# Side-chain replacements in a minibinder against a Gilliamella DUF2528 protein

A loop tyrosine, next to a tryptophan, marked the site addressed on this target, a DUF2528 family protein from Gilliamella or possibly one domain of it. Nothing was measured in the laboratory: all structures and outcomes were computed.

Target sequence: MSKKTYELNWYGSFFITIQLDHEKDIEQIFKEMNEYWGGCEDRLRKYNDNITYVGLKLIAERAFYLIVQDLTSVEELRSKIKDEEGFWDIDEKQGIKIIDYYWSGLDDFGITITEVGND

Starting 93-residue minibinder: SKVQNLINKLIKLIKKGISVMRVEALFLAVMLALKRGMFDFDKEVKLFKKYGVDEDDAREVVQAAKDAFDDDMTEDEYDDVVEEVVAELKKLQ

A model of the two together, with the target as the first chain:
């Protein structure tokens, strides 16, 4: 199994889980994505030239932005992120899959949790 | 400083009852928009209002974020400003 799962923690408030299939050419995808946005050399330096970590950081930041804008399911997020400039190849068929996310700010939207059928 | 003014405006929102996590998220979203050239003043004001910030406060804090942003920032300088602001906000959590 070449698939590796990463959990990104952004300031302790936002968590996103991303699975990468390292048998696919994900580093080329992340390299192109990083180069689409200005400051690519500074981002690589910050992560010791680890293009995989740079790609994960960029995905996490954009996902968070989209969630804050329009509160999305994971399914909607996977679709919406591919519409973002430079993120066109962030796709499970390319070996890059957003598994799940958690943002503690959502707890304030009146979420009700009810246990059913546990008798 | 412009960063301190931004911090003060963000803290004002928290003192008015907006959760630290929401204020943090709004700040991060505006700064990302500025960094990526996606910033639109009216859109950002609407985003703050969506999360319960009144219009006058939203306009003040969005303007403060725009004023604190420097087009010449490196990625490291940008990250340092963001980390400084987030650290100040988390002190109130």
């Amino acid at each position: 199994m070449s698939k590796k799962t990463y959990e990104l923690n952004w300031y302790g408030s936002f968590f996103i889980t991303i699975q990468l299939d390292h048998e696919k050419d994900i580093e080329q995808i992340f390299k192109e994505m990083n180069e689409y946005w200005g400051g690519c050399e500074d981002r690589l330096r910050k992560y010791n030239d680890n293009i995989t970590y740079v790609g994960l950081k960029l995905i996490a930041e954009r996902a968070f932005y989209l969630i804050v804008q329009d509160l999305t399911s994971v399914e909607e997020l996977r679709s919406k992120i591919k519409d973002e400039e430079g993120f066109w190849d962030i796709d499970e068929k390319q070996g890059i899959k957003i598994i799940d996310y958690y943002w503690s700010g959502l707890d304030d939207f009146g979420i009700t949790i009810t246990e059913v059928g546990n008798d | 400083s412009k960063v301190q003014n931004l911090i003060n405006k963000l803290i004002k929102l928290i003192k008015k009852g907006i959760s630290v996590m929401r204020v943090e998220a709004l700040f991060l979203a505006v700064m990302l928009a500025l960094k990526r050239g996606m910033f639109d003043f009216d859109k950002e004001v609407k985003l703050f209002k969506k999360y319960g910030v009144d219009e006058d406060d939203a306009r003040e804090v969005v303007q403060a974020a725009k004023d604190a942003f420097d087009d010449d920032m490196t990625e490291d300088e940008y990250d340092d400003v963001v980390e400084e602001v987030v650290a100040e906000l988390k002190k109130l959590q």

In the starting model, binder helix 5 lay against that tyrosine, Y11, and against the target's charged D42, R43 and K46. Binder helices 2 and 3 covered the largely nonpolar surface around target W10, Y65, V68 and W103. Each mutant was compared with the parent sequence, meaning the best design up to that point. All replacements were made in the binder.

## V82W

V82W appeared unfavorable to predicted binding. Like valine, the tryptophan in helix 5 rested against target Y11, but binder L28 lost its contact with that ring. The bulkier side chain may have disturbed nearby packing.

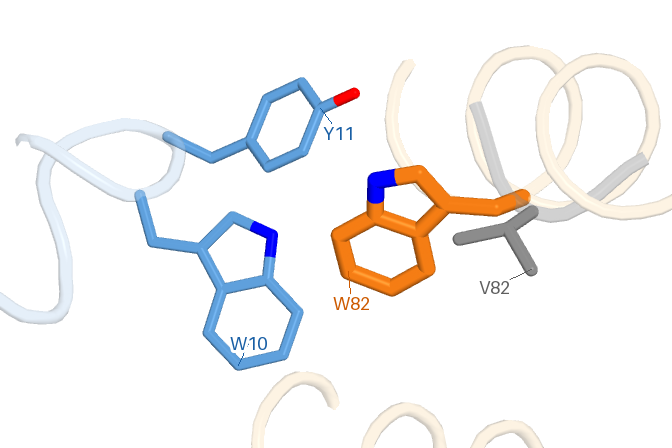
V82W beside target W10 and Y11, with the old side chain gray, the new one orange and target residues blue. Dashes in these pictures mark polar contacts in a single prediction; the discussion ignores those that don't recur across predictions.

## D79W

Introducing D79W gave a steep decline in predicted binding. The helix 5 aspartate had formed a salt bridge with target K46, which tryptophan cannot do. The mutant could not be placed reliably, so lost charge and added bulk both remained possible causes.

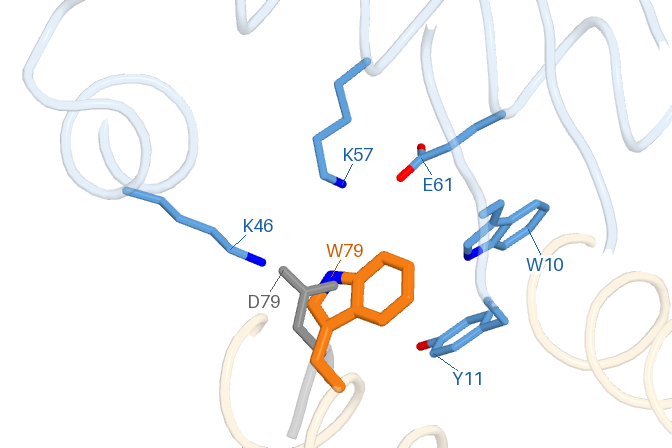
D79W near target Y11, K46 and K57.

## K90V

Relative to the parent sequence, K90V was predicted to bind about the same and was not kept. The helix 5 lysine had leaned on target Y11 and hydrogen-bonded to its backbone. Valine made no lasting contact, suggesting that these interactions were dispensable.

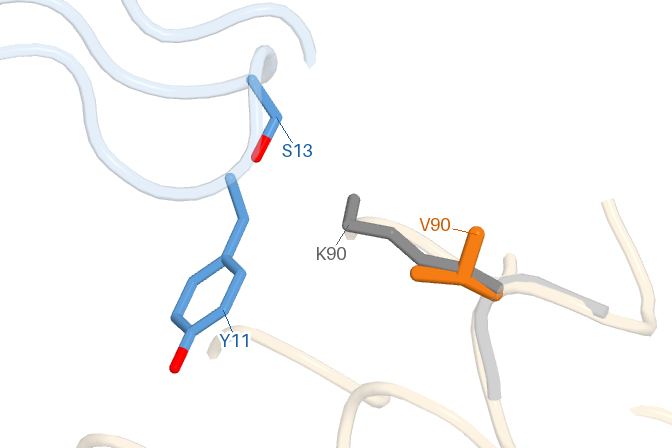
K90V beside target Y11 and S13.

## D79V and K90Y

According to the prediction, the D79V/K90Y mutant bound far worse than the parent sequence. No dependable complex emerged. The earlier mutants pointed toward loss of the bridge between binder D79 and target K46, although the tyrosine could also have contributed.

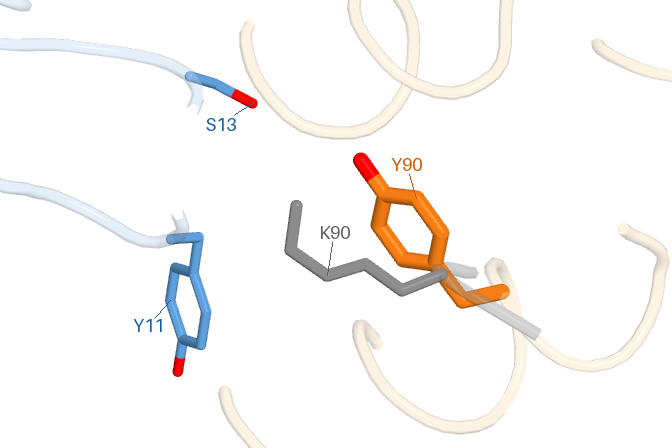
K90Y beside target Y11 and S13.

## L47E

L47E seemed detrimental to modelled binding. The helix 3 leucine had covered target V68 and Q69, whereas glutamate reached only Q69. A carboxylate was probably a poor partner for the nonpolar valine.

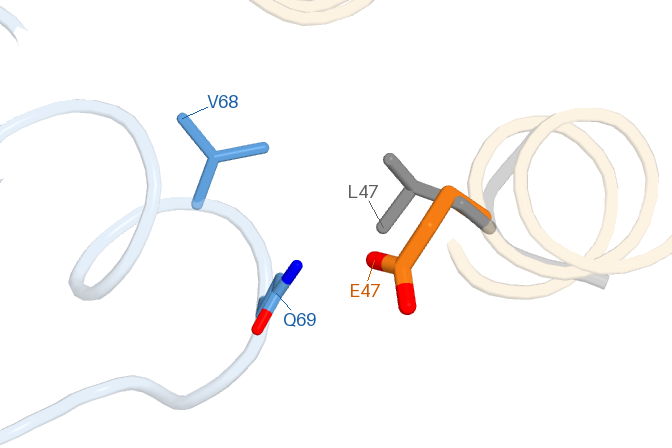
L47E beside target V68 and Q69.

## L32F

L32F brought no real shift in predicted binding and was set aside. In helix 2, phenylalanine preserved the leucine's contacts with target E61 and Y65 and added R62. The position evidently had room for a larger hydrophobic group.

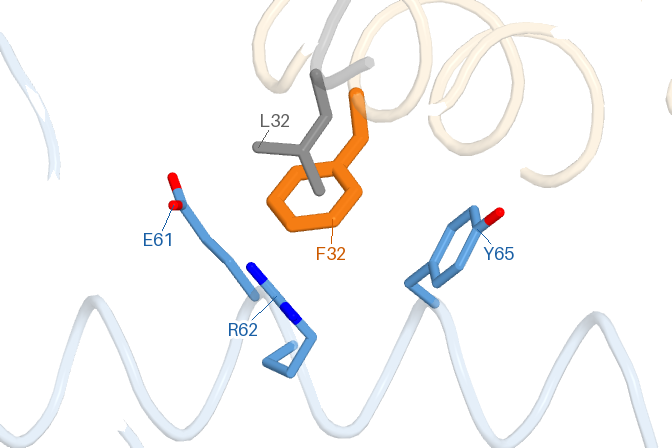
L32F among target E61, R62 and Y65.

## E75Q

Compared with the parent sequence, E75Q was expected to bind much more weakly. The helix 5 glutamate had lain against target D42 and formed a salt bridge with R43. The mutant had no reliable placement. Since glutamine is similar in size but neutral, the charge probably mattered.

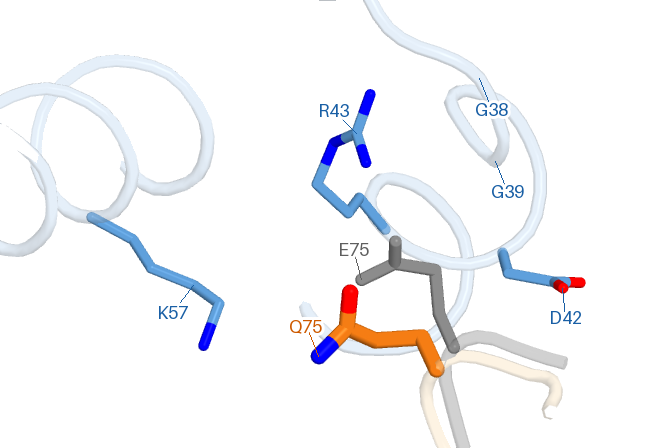
E75Q near target D42, R43 and K57.

## Y51L

The prediction had Y51L binding worse than the parent sequence. The helix 3 tyrosine had touched target V68, W103 and F109 and hydrogen-bonded to the V68 backbone. Leucine retained only W103, and the binder shifted. Both ring and hydroxyl may have helped to anchor it.

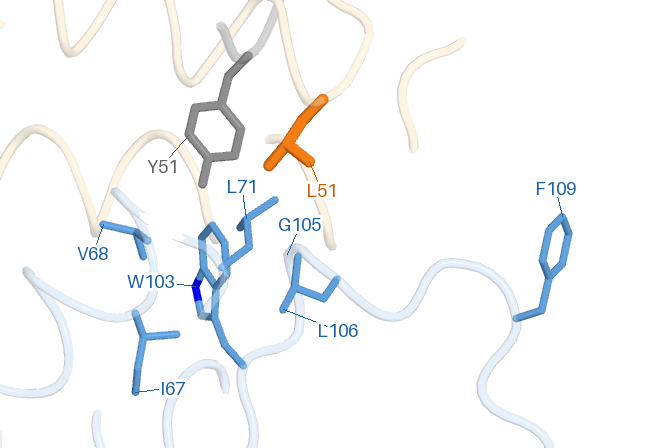
Y51L near target V68, W103 and F109.

## M21N

M21N appeared favorable to predicted binding and entered the parent sequence. The helix 2 methionine had simply rested against target S104, whereas asparagine hydrogen-bonded to both S104 and S13. A small amide plausibly suited these serines better, even though binder R22 lost a hydrogen bond to the target backbone.

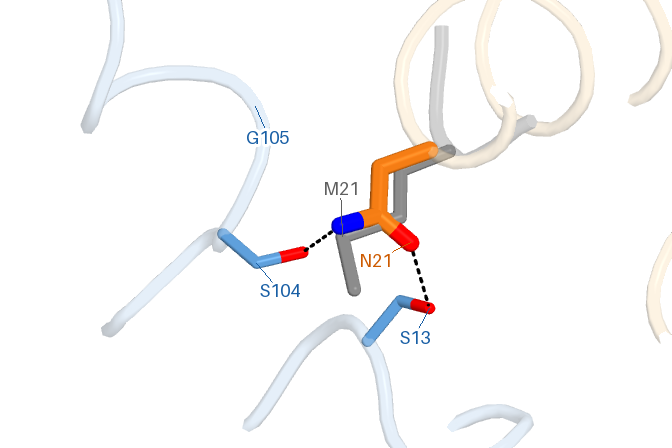
M21N beside target S13, S104 and G105.

## R36W and K50S

Introducing R36W with K50S improved predicted binding, and both were carried forward. The helix 2 arginine had touched target W37 and paired with E61, but sat near the like charges of R43 and R62. Tryptophan spread across target W37, E61, R62 and Y65. In helix 3, serine gave up the lysine's hydrogen bond to the backbone of target Q69. Broader packing and reduced repulsion offered a plausible explanation, but neither replacement was tested alone.

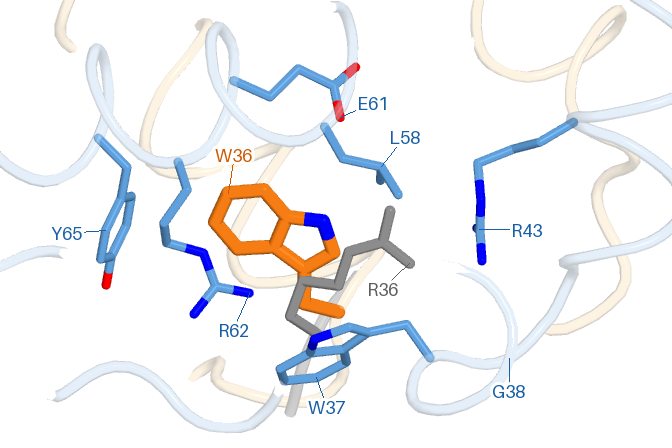
R36W among target W37, R43, E61, R62 and Y65.

## D76N and V86I

Relative to the parent sequence, D76N with V86I was predicted to bind similarly, and neither was retained. In helix 5, asparagine only grazed target K46, the aspartate's salt-bridge partner, while isoleucine maintained the valine's contact with target Y11. This bridge seemed expendable, perhaps because binder D79 also paired with K46.

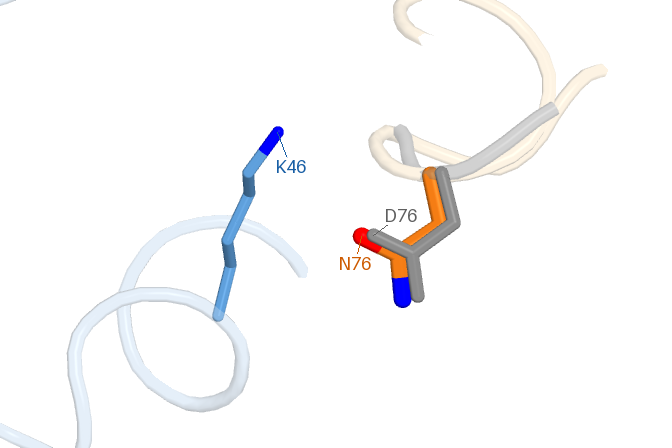
D76N beside target K46.

## W36F and D79Q

According to the prediction, W36F with D79Q bound worse than the parent sequence. Phenylalanine kept target W37 and gained L58, but lost E61, R62 and Y65. Glutamine exchanged the salt bridge to target K46 for a hydrogen bond to Y11. Either change could have been responsible.

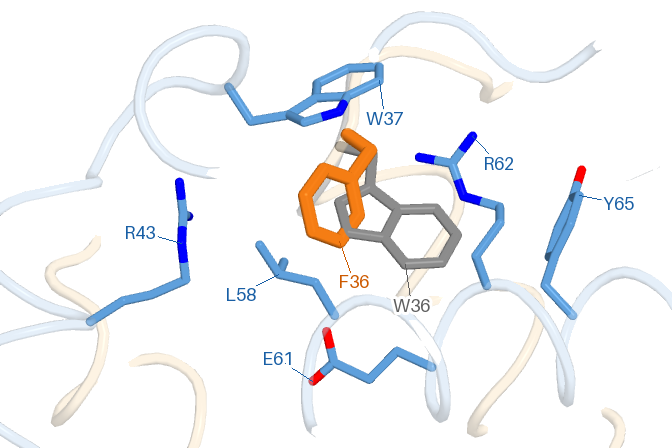
W36F near target W37, L58, R62 and Y65.

## Y78F

Y78F seemed beneficial to modelled binding and joined the parent sequence. Neither ring at this helix 5 position made sustained contact with the target. Elsewhere, binder R22 gained target W103 and binder T74 gained target D42, while other contacts were lost. Removing the hydroxyl may have adjusted the binder's own packing, but the contacts did not explain the gain.

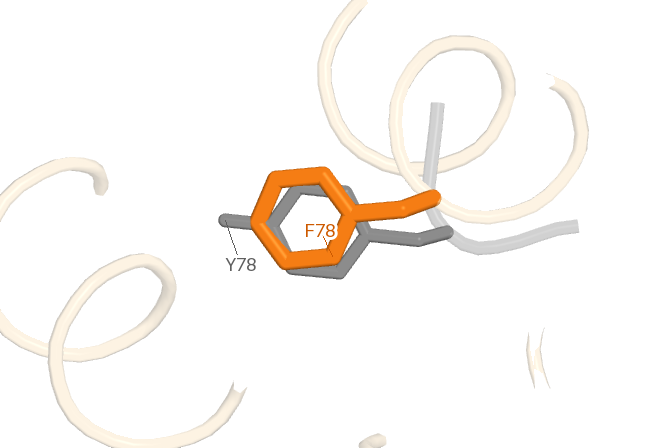
Y78F, with no target residue close enough to be drawn.

## E44P

Introducing E44P caused a large fall in predicted binding. The glutamate had only brushed target Y65, and proline made no stable contact. The binder moved, separating its N21 from target S104 and its R22 from target W103. Proline, which lacks a backbone hydrogen-bond donor, may have distorted helix 3.

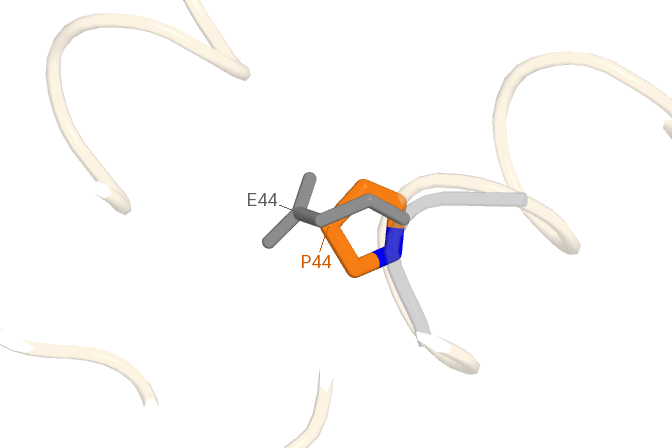
E44P, with the old binder laid onto the new pose and no target residue close enough to be drawn.

## E75F

Against the parent sequence, E75F was expected to bind more weakly. By this stage the glutamate touched target D42, R43 and K46 and formed a salt bridge with K57. Phenylalanine lay against target G39, D42 and R43, and binder D79 also lost its bridge to K57. Charge loss again seemed costly, although the contacts left unclear why glutamine had fared worse.

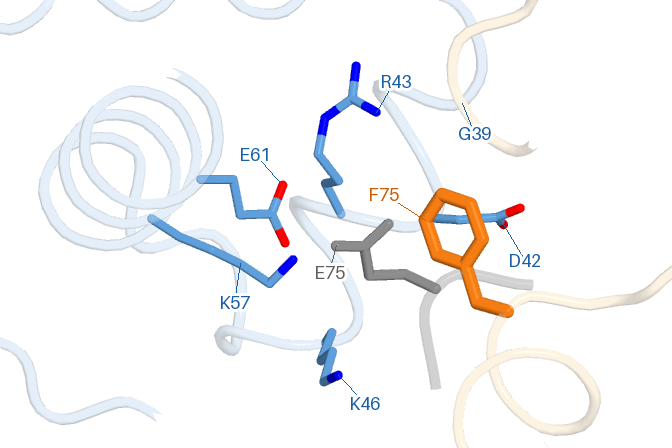
E75F among target G39, D42, R43 and K57.

## L32V and A33E

The prediction had the L32V/A33E mutant binding far worse than the parent sequence. In helix 2, valine lost the leucine's contact with target Y65 and touched W10 and E61. Glutamate, replacing an alanine at the fringe of Y65, pressed against that ring and paired with target R62. Binder W36 lost its packing against target E61, R62 and Y65, which may have outweighed the new salt bridge. The two replacements were not separated.

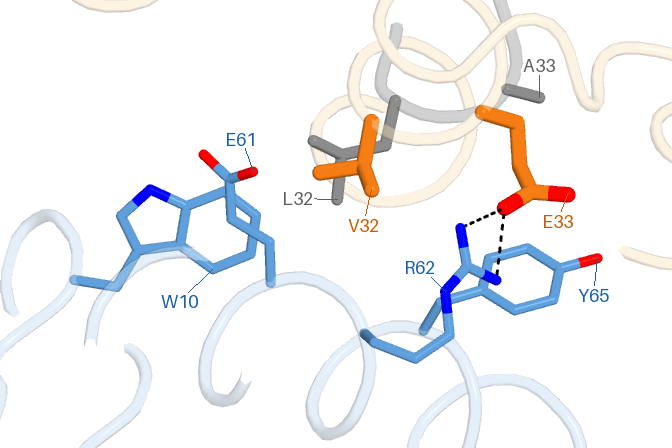
L32V and A33E near target W10, E61, R62 and Y65.

## L32P

L32P appeared strongly unfavorable to predicted binding. Proline touched target W10 and E61 but not Y65, and binder N21 and R22 lost contacts with target S104 and W103. Like valine, it may have been too short to reach Y65, and it probably also strained helix 2.

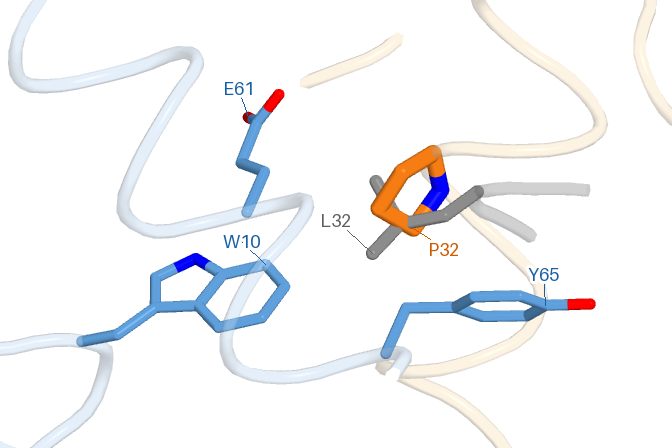
L32P near target W10, E61 and Y65.

## R22Y and K43Q

R22Y with K43Q left predicted binding essentially unchanged, and the pair was not adopted. The helix 2 tyrosine kept the arginine's contacts with target W103 and F109, replacing a backbone hydrogen bond to G105 with packing against G105 and D108. In helix 3, glutamine lost the lysine's marginal contacts with target Y65 and Q69. The aromatic patch seemed to accept either a long chain or a ring.

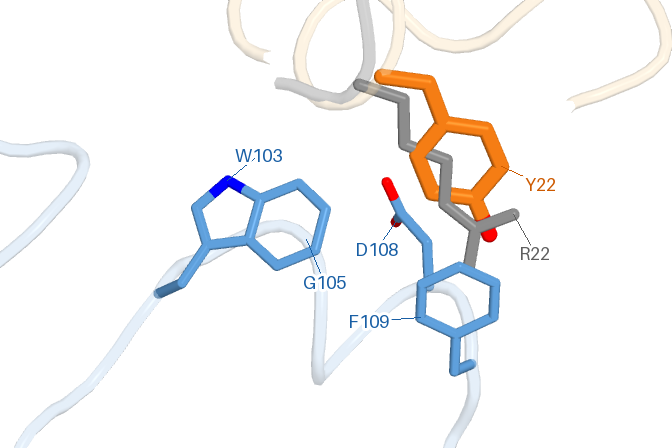
R22Y beside target W103, G105, D108 and F109.

## L28W and W36M

Relative to the parent sequence, L28W with W36M was predicted to bind about equally and was not kept. The leucine had touched target W10; tryptophan added F64 and E61, including a hydrogen bond to the E61 backbone. Methionine at binder position 36 retained only target W37. A gain at one end of this helix 2 patch may have offset a loss at the other.

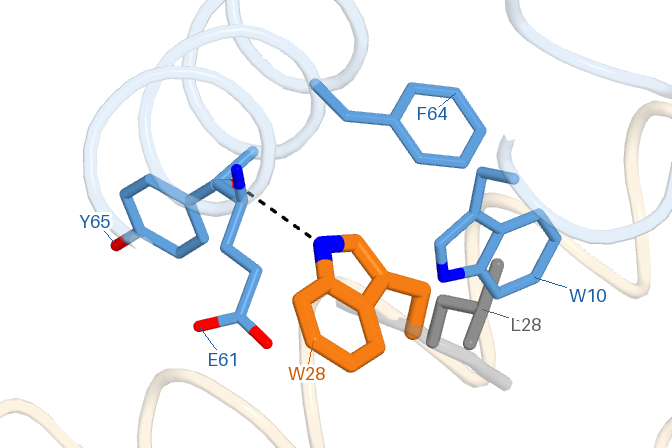
L28W among target W10, E61, F64 and Y65.

## Final design and requirements of the site

The best design combined M21N, R36W, K50S and Y78F. It was predicted to bind far better than the starting design, with a confidently modelled interface.

Final sequence: SKVQNLINKLIKLIKKGISVNRVEALFLAVMLALKWGMFDFDKEVKLFKSYGVDEDDAREVVQAAKDAFDDDMTEDEFDDVVEEVVAELKKLQ

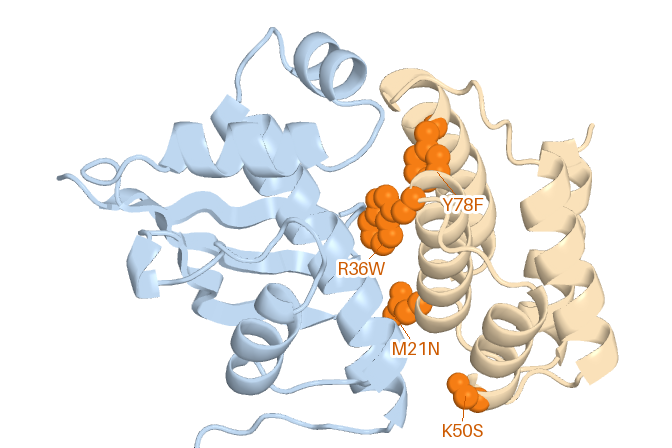
The final complex, with the target pale blue, the binder pale orange and side chains that differ from the start as orange spheres.

The predictions favored acidic residues at binder positions 75 and 79, facing the target's basic R43, K46 and K57. Along helix 2 they favored asparagine at 21 for the target serines, and leucine or phenylalanine at 32 for target Y65. Tryptophan at 36 covered target W37 through Y65, although its benefit was seen only alongside K50S, and methionine was tolerated together with L28W.

Around target V68, the preferred binder residues were leucine at 47 and tyrosine at 51. Valine suited position 82 beside target Y11, and phenylalanine was favored at 78, away from direct contact. Binder positions 22, 43, 76, 86 and 90 tolerated at least one alternative. The changes to avoid were loss of charge at 75 or 79, a carboxylate at 47, a smaller side chain at 51, tryptophan at 82, L32V together with A33E, and proline at helical positions 32 and 44.